# Editing a nanobody against a YwqK family antitoxin

The target is a toxin-antitoxin system YwqK family antitoxin from Flavobacteriia, possibly one domain of it.

Target sequence: MYNYNSIHKALAVGIVLAWVMFHFFTREKNDLKYNNGKPIRTGEVVENLNEGQWVWYHPNGAKNIVGNYHKGKREGVWTIYDSLGQIKMKSNYQNNLLNGEQVYFDQNGKVARTLLYKNDQVVGSH

Starting nanobody, numbered sequentially along the chain: QVQLQESGGGLVQPGGSLRLSCAASGTSYIGYLMGWYRQAPGKERELVASIDFGDDTYYAESVEGRFTISRDNVKNTLYLQMNSLKPEDTAMYYCRDLYTDSWGQGTQVTVSS

A model of the two together, with the target as the first chain:
Amino acid sequence: MYNYNSIHKALAVGIVLAWVMFHFFTREKNDLKYNNGKPIRTGEVVENLNEGQWVWYHPNGAKNIVGNYHKGKREGVWTIYDSLGQIKMKSNYQNNLLNGEQVYFDQNGKVARTLLYKNDQVVGSH
Amino acid sequence: QVQLQESGGGLVQPGGSLRLSCAASGTSYIGYLMGWYRQAPGKERELVASIDFGDDTYYAESVEGRFTISRDNVKNTLYLQMNSLKPEDTAMYYCRDLYTDSWGQGTQVTVSS
Repeated sequence: MYNYNSIHKALAVGIVLAWVMFHFFTREKNDLKYNNGKPIRTGEVVENLNEGQWVWYHPNGAKNIVGNYHKGKREGVWTIYDSLGQIKMKSNYQNNLLNGEQVYFDQNGKVARTLLYKNDQVVGSH
Repeated sequence: QVQLQESGGGLVQPGGSLRLSCAASGTSYIGYLMGWYRQAPGKERELVASIDFGDDTYYAESVEGRFTISRDNVKNTLYLQMNSLKPEDTAMYYCRDLYTDSWGQGTQVTVSS
């Protein structure tokens, strides 16, 4: 038979543990969202590796960085946008290495510079 | 790997100013999206200010007009200028690289008379 003091101590411990778990989980959620509730980033993790399309956002909800992972490695075109949705840079990745063109855009949306990469090394420019 | 080291915290009177610094280093540091967070006792950690690759800035409503985020790309250092400080600004302040999800250790700011 539980005595009155043991029940109060058990309830107090349970309240503290629930409080700790709540703050632990809510702390993790706050790290994934801006103060306005919009996401900082989205993307999937499969077997502890980034997979598929990943997106980072500006605080206003506009896309900041968009690209794809395959088994934790960057693949294909990765695009950086400004907060108004204009493209600033496109990069080509293969197996996590820059491979192909990296294109920089000016504020009018025109190509300003192009670098050609082979396995993270610049091999040309225009 | 990105390594972040904050400095500049301290004790200041209401209405005073402080400038926080965050030195960034590491082989993967680019600074695509950088931010200052704070956590007051008993409260959730919140984004105070951020700055993106193109130097566009964001501020939480509670600090807009009083705080200014900036950076020096030569020194790889992020700054938070805090003016007109209030007791409510008392918190541990953290630097974060939101792209790599890297955090600094924090620097304490205490606003009290």

All structures here, and the effect of every edit, come from computational prediction rather than measurement.

## CDR3 and CDR2

Q: The binder's Arg96 hydrogen-bonds to the backbone of target Asp31, and its Tyr99 rests on target Trp56 and Ile65. Does the Arg96→Tyr + Tyr99→Lys mutant bind better or worse than the starting design?

A: Worse; predicted binding drops, and the start remains the running best. The binder shifts, with Tyr96 hydrogen-bonding to target Arg41 and Lys99 making a backbone hydrogen bond with target Arg74. Leaving the hydrophobic patch and losing framework bonds may both contribute.

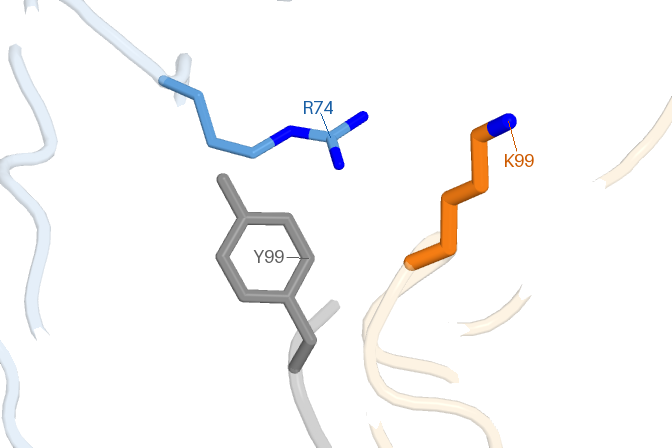
Tyr99→Lys near target Arg74, with the old binder laid onto the new pose, the old side chain gray, the new one orange and target residues blue. In every panel, a dashed line is a polar contact in that particular model; the text counts only contacts that most of the models share.

Q: In CDR2, binder Tyr58 lies against target Pro59. Is Tyr58→Phe deleterious to binding?

A: No, it is predicted to be neutral and is not kept. Phe58 covers the same proline, suggesting that the hydroxyl is dispensable.

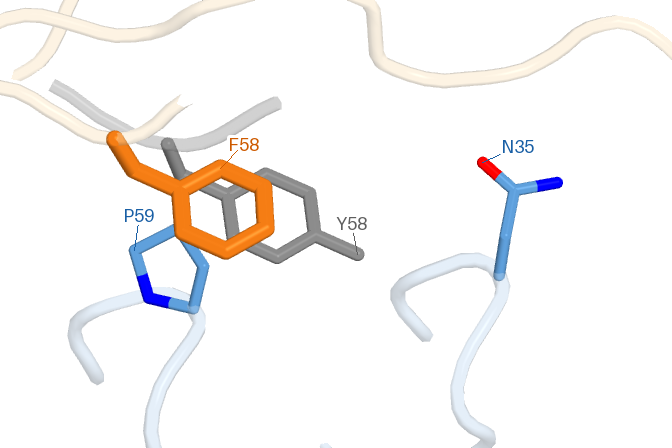
Tyr58→Phe with target Asn35 and Pro59.

Q: Binder Asp52 touches and hydrogen-bonds to target His58, while Arg96 reaches the backbone of target Asp31. Would Asp52→Ser + Arg96→Val strengthen the grip?

A: No, modelled binding stays roughly where it was, and the running best stands. Ser52 only grazes target His58 and Asn64, and Val96 has no lasting partner. Neither original contact seems essential, though removing the repulsion between Arg96 and target Arg41 could offset a loss.

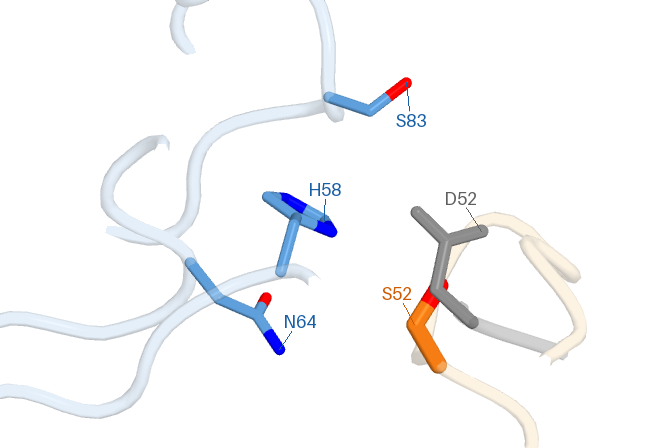
Asp52→Ser with target His58, Asn64 and Ser83.

Q: In CDR3, binder Leu98 sits against target Ile40. Does Leu98→Thr bind better or worse than the running best?

A: Far worse in the prediction, so leucine stays. The mutant has no reliable placement on the target. Threonine is shorter, polar and branched near the backbone, so it may fill this greasy spot poorly or disturb the loop.

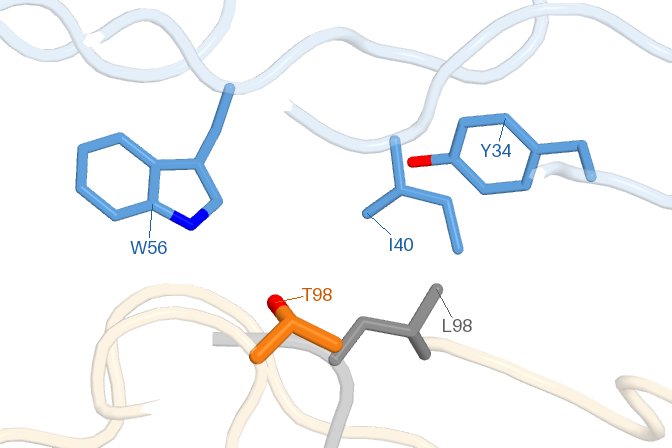
Leu98→Thr with target Tyr34, Ile40 and Trp56.

## Contacts across the three loops

Q: Binder Tyr32, in CDR1, leans on target Ile65 and Ile80, and Asp52 bonds to target His58. Is Tyr32→Phe + Asp52→Gln deleterious?

A: No, the pair is computed to be neutral and is set aside. Phe32 meets target Ile80 and Met89, while Gln52 stays against His58 and hydrogen-bonds to target Asn64. Each edit keeps a similar kind of contact, which may explain the tolerance.

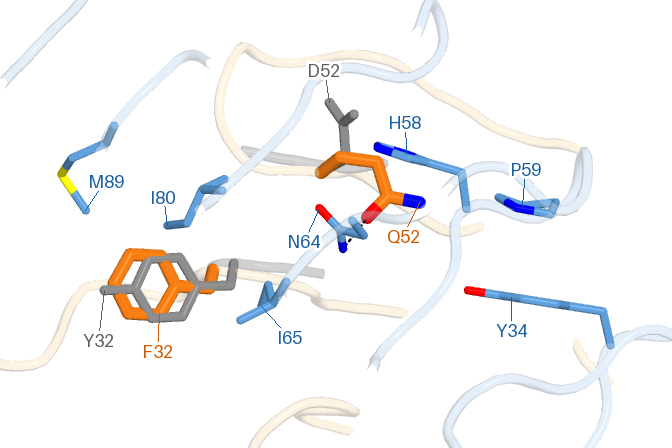
Tyr32→Phe + Asp52→Gln with target His58, Asn64, Ile65, Ile80 and Met89.

Q: Binder Tyr58 covers target Pro59, and Tyr99 covers target Trp56 and Ile65. Would Tyr58→Arg + Tyr99→Val tighten the grip?

A: No, the predicted grip weakens greatly, and both edits are dropped. Arg58 lies on target Tyr34 and Pro59. Val99 meets target Trp56 and Trp78, with a backbone hydrogen bond to Tyr69. The binder moves and loses framework bonds, perhaps because two supporting rings go at once.

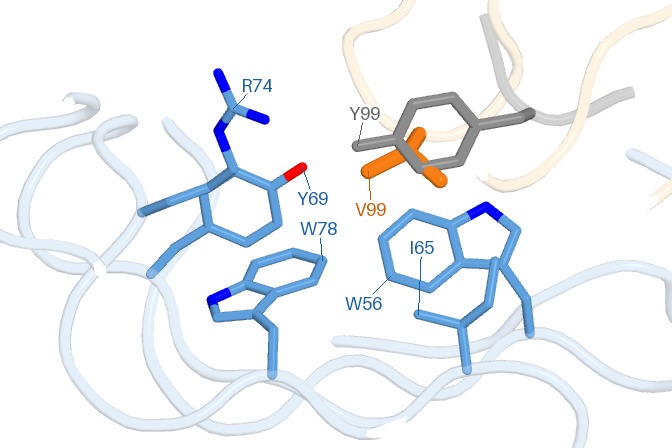
Tyr99→Val with target Trp56, Ile65, Tyr69, Arg74 and Trp78.

Q: Binder Asp56 hydrogen-bonds to target Ser83, and Arg96 to the backbone of target Asp31. Does Asp56→Leu + Arg96→Ile bind better or worse?

A: Worse; computed binding falls, and the running best is unchanged. In a shifted pose, Leu56 only brushes the target and Ile96 makes no stable contact. Since valine at 96 was tolerated in another pair, suspicion leans toward the lost Ser83 bond.

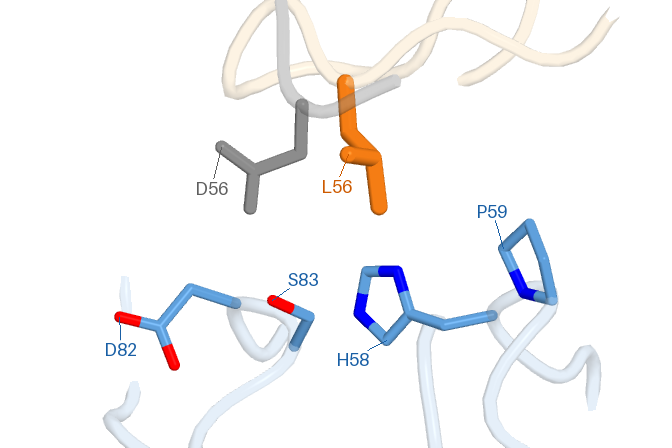
Asp56→Leu with target His58, Pro59, Asp82 and Ser83.

Q: Binder Tyr32 contacts target Ile65 and Ile80, and Asp101 in CDR3 forms a salt bridge with target Arg41. Is Tyr32→Gly + Asp101→Tyr deleterious?

A: Yes, it is predicted to be severely so and is discarded. No trustworthy pose emerges. Glycine removes a hydrophobic surface and tyrosine removes a complementary charge, so either could be responsible.

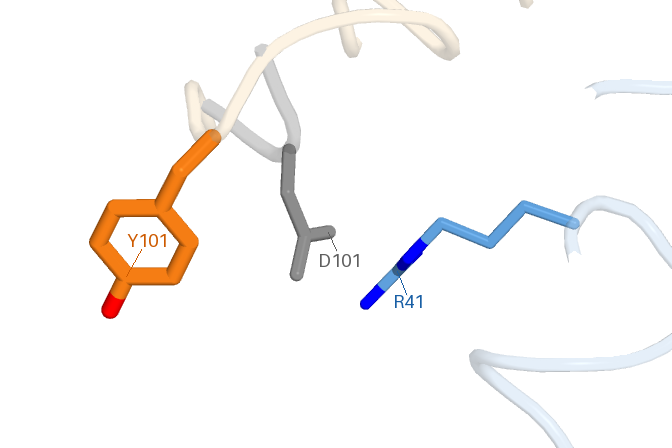
Asp101→Tyr near target Arg41, with the mutant laid onto the earlier design's pose.

Q: Binder Tyr58 touches target Pro59, and Leu98 touches target Ile40. Would Tyr58→Phe + Leu98→Lys strengthen the hold?

A: No, the modelled hold is much weaker, and the pair is not kept. The binder's position becomes uncertain. Tyr58→Phe was neutral alone, which points to Lys98, probably because a charge suits the surface of Ile40 poorly.

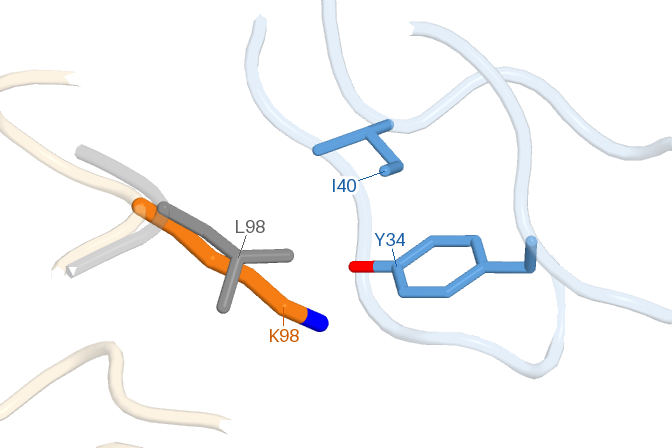
Leu98→Lys near target Tyr34 and Ile40, with the mutant laid onto the earlier design's pose.

## CDR1, CDR2 and the base of CDR3

Q: Binder Leu33, in CDR1, only skims target Tyr34, Tyr57 and Asn64, while Asp52 bonds to target His58. Does Leu33→Phe + Asp52→Asn bind better or worse?

A: Better; predicted binding improves, and this mutant becomes the running best. Phe33 reaches target Ile40 and Trp56, Asn52 preserves the His58 hydrogen bond, and binder Phe53 gains contact with target Lys88. The larger ring plausibly fills space that leucine left open, though neither edit is tested alone.

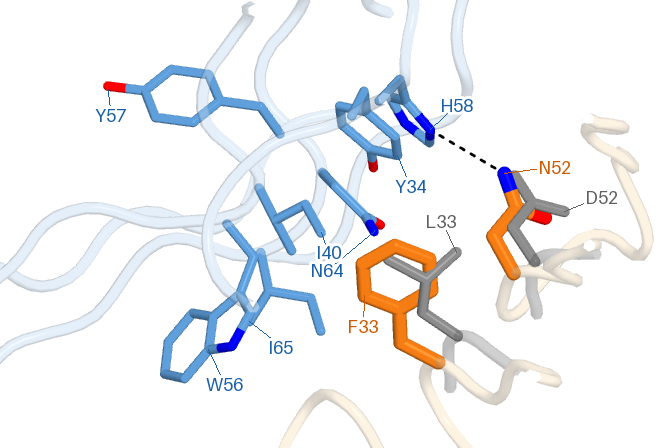
Leu33→Phe + Asp52→Asn with target Tyr34, Ile40, Trp56, His58 and Asn64.

Q: In CDR2, binder Phe53 spans target Ile80, Lys88 and Met89, and Tyr58 now touches target Tyr34 and Pro59. Is Phe53→Val + Tyr58→Leu deleterious?

A: Yes, the predicted loss is large, so both rings stay. Leu58 retains its partners, but Val53 reaches only Ile80 and the binder shifts. Reduced hydrophobic coverage is a likely cause, although the blame cannot be divided.

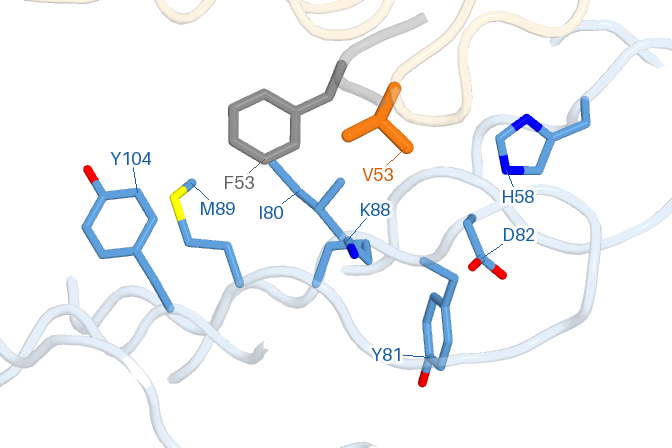
Phe53→Val with target Ile80, Lys88 and Met89.

Q: Binder Asn52 hydrogen-bonds to target His58, and Asp56 to target Ser83. Would Asn52→Leu + Asp56→Gly strengthen the grip?

A: No, it weakens the computed grip sharply and is dropped. Leu52 lies against target His58 and Asn64 without a hydrogen bond, and Gly56 has no consistent contact. This polar patch may need a polar partner, and glycine could also loosen the loop.

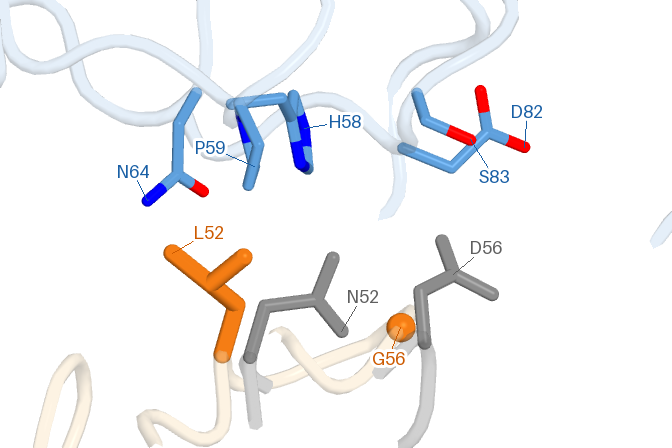
Asn52→Leu + Asp56→Gly with target His58, Asn64, Asp82 and Ser83.

Q: Binder Leu98 rests on target Ile40 and makes a backbone hydrogen bond with target Trp56, while Asp101 pairs with target Arg41. Does Leu98→Ala + Asp101→Ser bind better or worse?

A: Far worse by prediction, and the running best holds. The complex cannot be modelled with confidence. Both hydrophobic bulk and a salt bridge are removed, and the earlier Leu98→Thr result suggests that changing 98 might be enough.

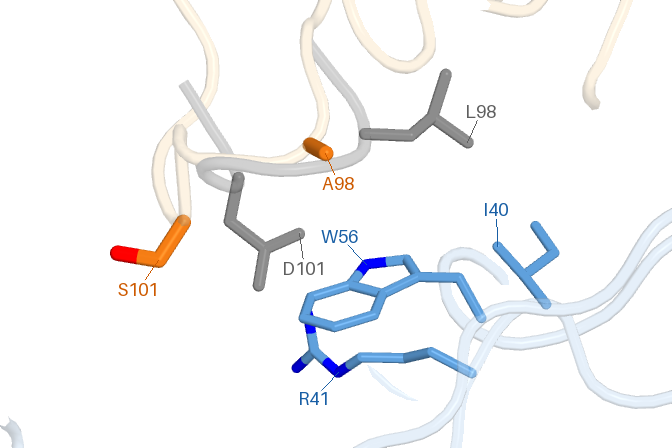
Leu98→Ala + Asp101→Ser near target Ile40, Arg41 and Trp56, with the mutant laid onto the earlier design's pose.

## The surfaces around target Pro59 and Trp56

Q: Binder Tyr58 sits against target Tyr34 and Pro59. Is Tyr58→Trp deleterious?

A: No; it is predicted to be advantageous and joins the running best. Trp58 stays on Pro59, binder Tyr32 gains a hydrogen bond to target Tyr93, and Phe33 picks up target Tyr34, while some other contacts disappear. A broader ring may cover the proline better, but the contacts alone do not explain the gain.

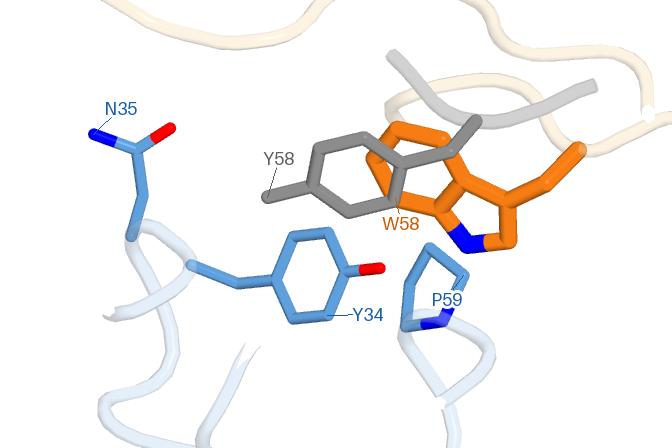
Tyr58→Trp with target Tyr34, Asn35 and Pro59.

Q: Binder Tyr99 now lies on target Trp56 and Trp78 and hydrogen-bonds to target Tyr69. Would Tyr99→Phe strengthen the grip?

A: No, expected binding is about the same, and tyrosine is retained. Phe99 contacts both tryptophans and target Ile65. The Tyr69 bond seems to add little, or the extra packing makes up for it.

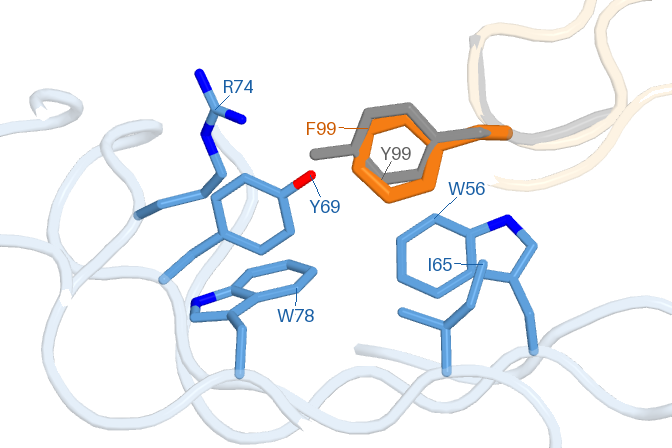
Tyr99→Phe with target Trp56, Ile65, Tyr69 and Trp78.

Q: Binder Tyr32 touches target Ile65 and Ile80 and bonds to Tyr93, while Leu98 engages target Ile40 and Trp56. Does Tyr32→Leu + Leu98→Gly bind better or worse?

A: Much worse; predicted binding falls steeply, and neither edit is kept. There is no dependable pose to inspect. The result fits the other replacements of Leu98, so it says little about leucine at 32.

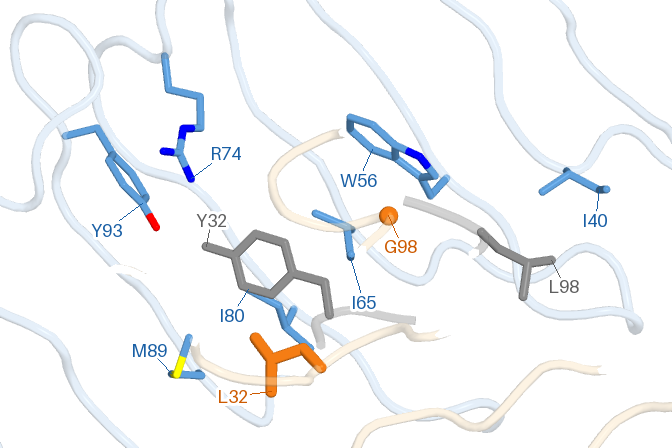
Tyr32→Leu + Leu98→Gly with target Ile40, Trp56, Ile65, Ile80 and Tyr93.

## The target's strands and the Ser83 loop

Q: Binder Gly54, in CDR2, hardly reaches target Ile80 and Lys88, while Tyr99 contacts target Trp56, Trp78 and Tyr69. Is Gly54→Arg + Tyr99→Ile deleterious?

A: No; the pair improves predicted binding and becomes the running best. Arg54 stretches across target Ile80, Lys88, Met89 and Tyr104 and hydrogen-bonds to the Lys88 backbone. Ile99 keeps Trp56, binder Tyr32 takes up Trp78, and Leu98 leaves Ile40. Arginine's long chain plausibly helps by covering unused surface, but its effect is not isolated.

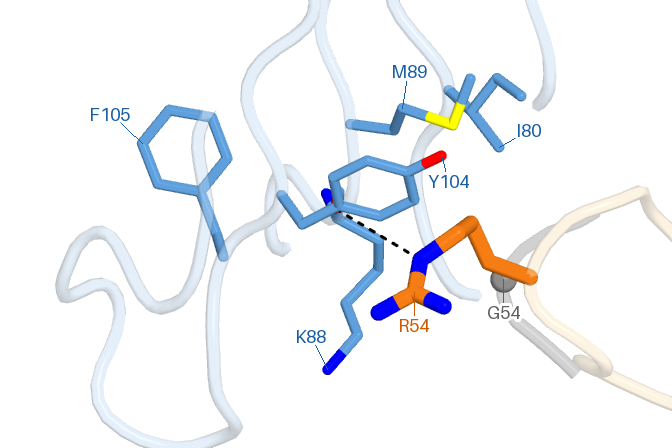
Gly54→Arg with target Ile80, Lys88, Met89 and Tyr104.

Q: Binder Phe33 now rests on target Trp56 and Ile65, and Trp58 on target Pro59. Would Phe33→Asp + Trp58→Leu strengthen the hold?

A: No, the modelled hold weakens drastically, and the mutant is dropped. Its placement is unreliable. Putting a carboxylate against a hydrophobic patch is probably costly, and the ring over the proline is lost too.

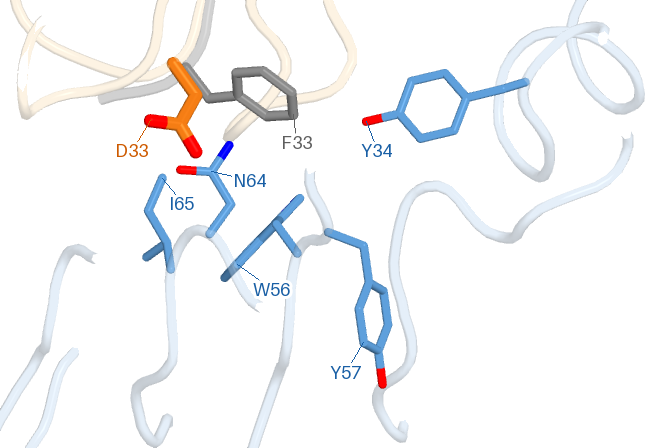
Phe33→Asp near target Tyr34, Trp56 and Ile65, with the mutant laid onto the earlier design's pose.

Q: Binder Asp56 nestles against target His58, Asp82 and Ser83, hydrogen-bonding to the serine's side chain and backbone, while Ile99 touches target Trp56. Does Asp56→Leu + Ile99→Gln bind better or worse?

A: Far worse in the prediction, leaving the running best in place. No convincing pose is found. Leucine cannot supply the Ser83 bonds, which may outweigh relief from the like charge of Asp82, and glutamine is probably a poorer partner for Trp56.

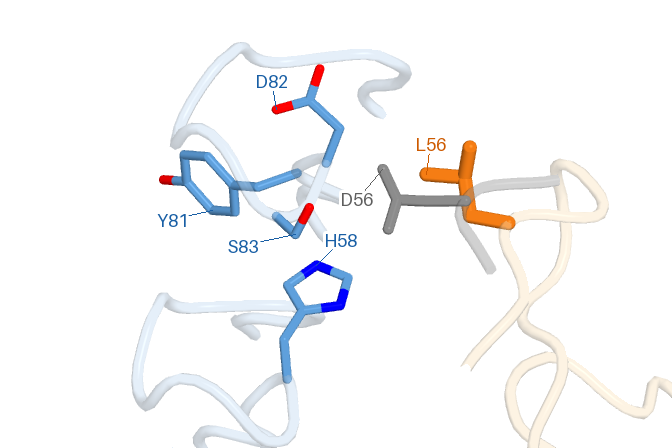
Asp56→Leu with target His58, Tyr81, Asp82 and Ser83.

## What this target wants from a binder

The best design overall carries Leu33→Phe + Asp52→Asn + Gly54→Arg + Tyr58→Trp + Tyr99→Ile. It has a confidently modelled interface and is predicted to bind far better than the start.

Final sequence: QVQLQESGGGLVQPGGSLRLSCAASGTSYIGYFMGWYRQAPGKERELVASINFRDDTWYAESVEGRFTISRDNVKNTLYLQMNSLKPEDTAMYYCRDLITDSWGQGTQVTVSS

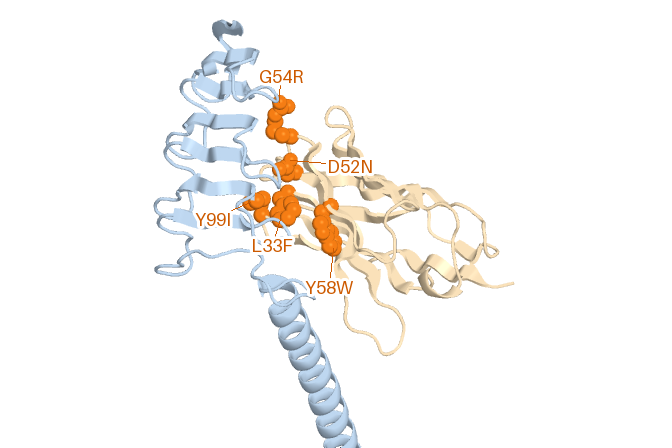
The whole final complex, with the target pale blue, the binder pale orange and the side chains that differ from the start as orange spheres.

The predictions favor broad hydrophobic coverage of the target's strands. Aromatic rings at binder positions 32, 33 and 53 cover target Trp56, Ile65, Trp78, Ile80 and Met89, and Arg54 extends that coverage to Lys88 and Tyr104. Binder position 99 accepts tyrosine, phenylalanine or, alongside Arg54, isoleucine against target Trp56. Over target Pro59, tryptophan at binder position 58 is the one improvement shown by a single edit.

They also favor keeping binder Leu98. Every mutant replacing it fares far worse, although its Ile40 contact is absent from the final model, so it may also help shape CDR3. Around the hydrophobic center, the preferred binder residues are a polar one such as Asn52 near target His58 and Asn64, Asp56 at target Ser83, and Asp101 opposite target Arg41. The evidence for these comes only from paired edits. The framework's hydrogen bond from Glu44 to target Asn30 appears expendable.

The changes to avoid, according to the predictions, are replacing Leu98, shrinking the aromatic side chains of CDR1 and CDR2, putting charged or strongly polar groups against target Trp56 or Ile40, and stripping the binder of its partners for target Ser83 and Arg41.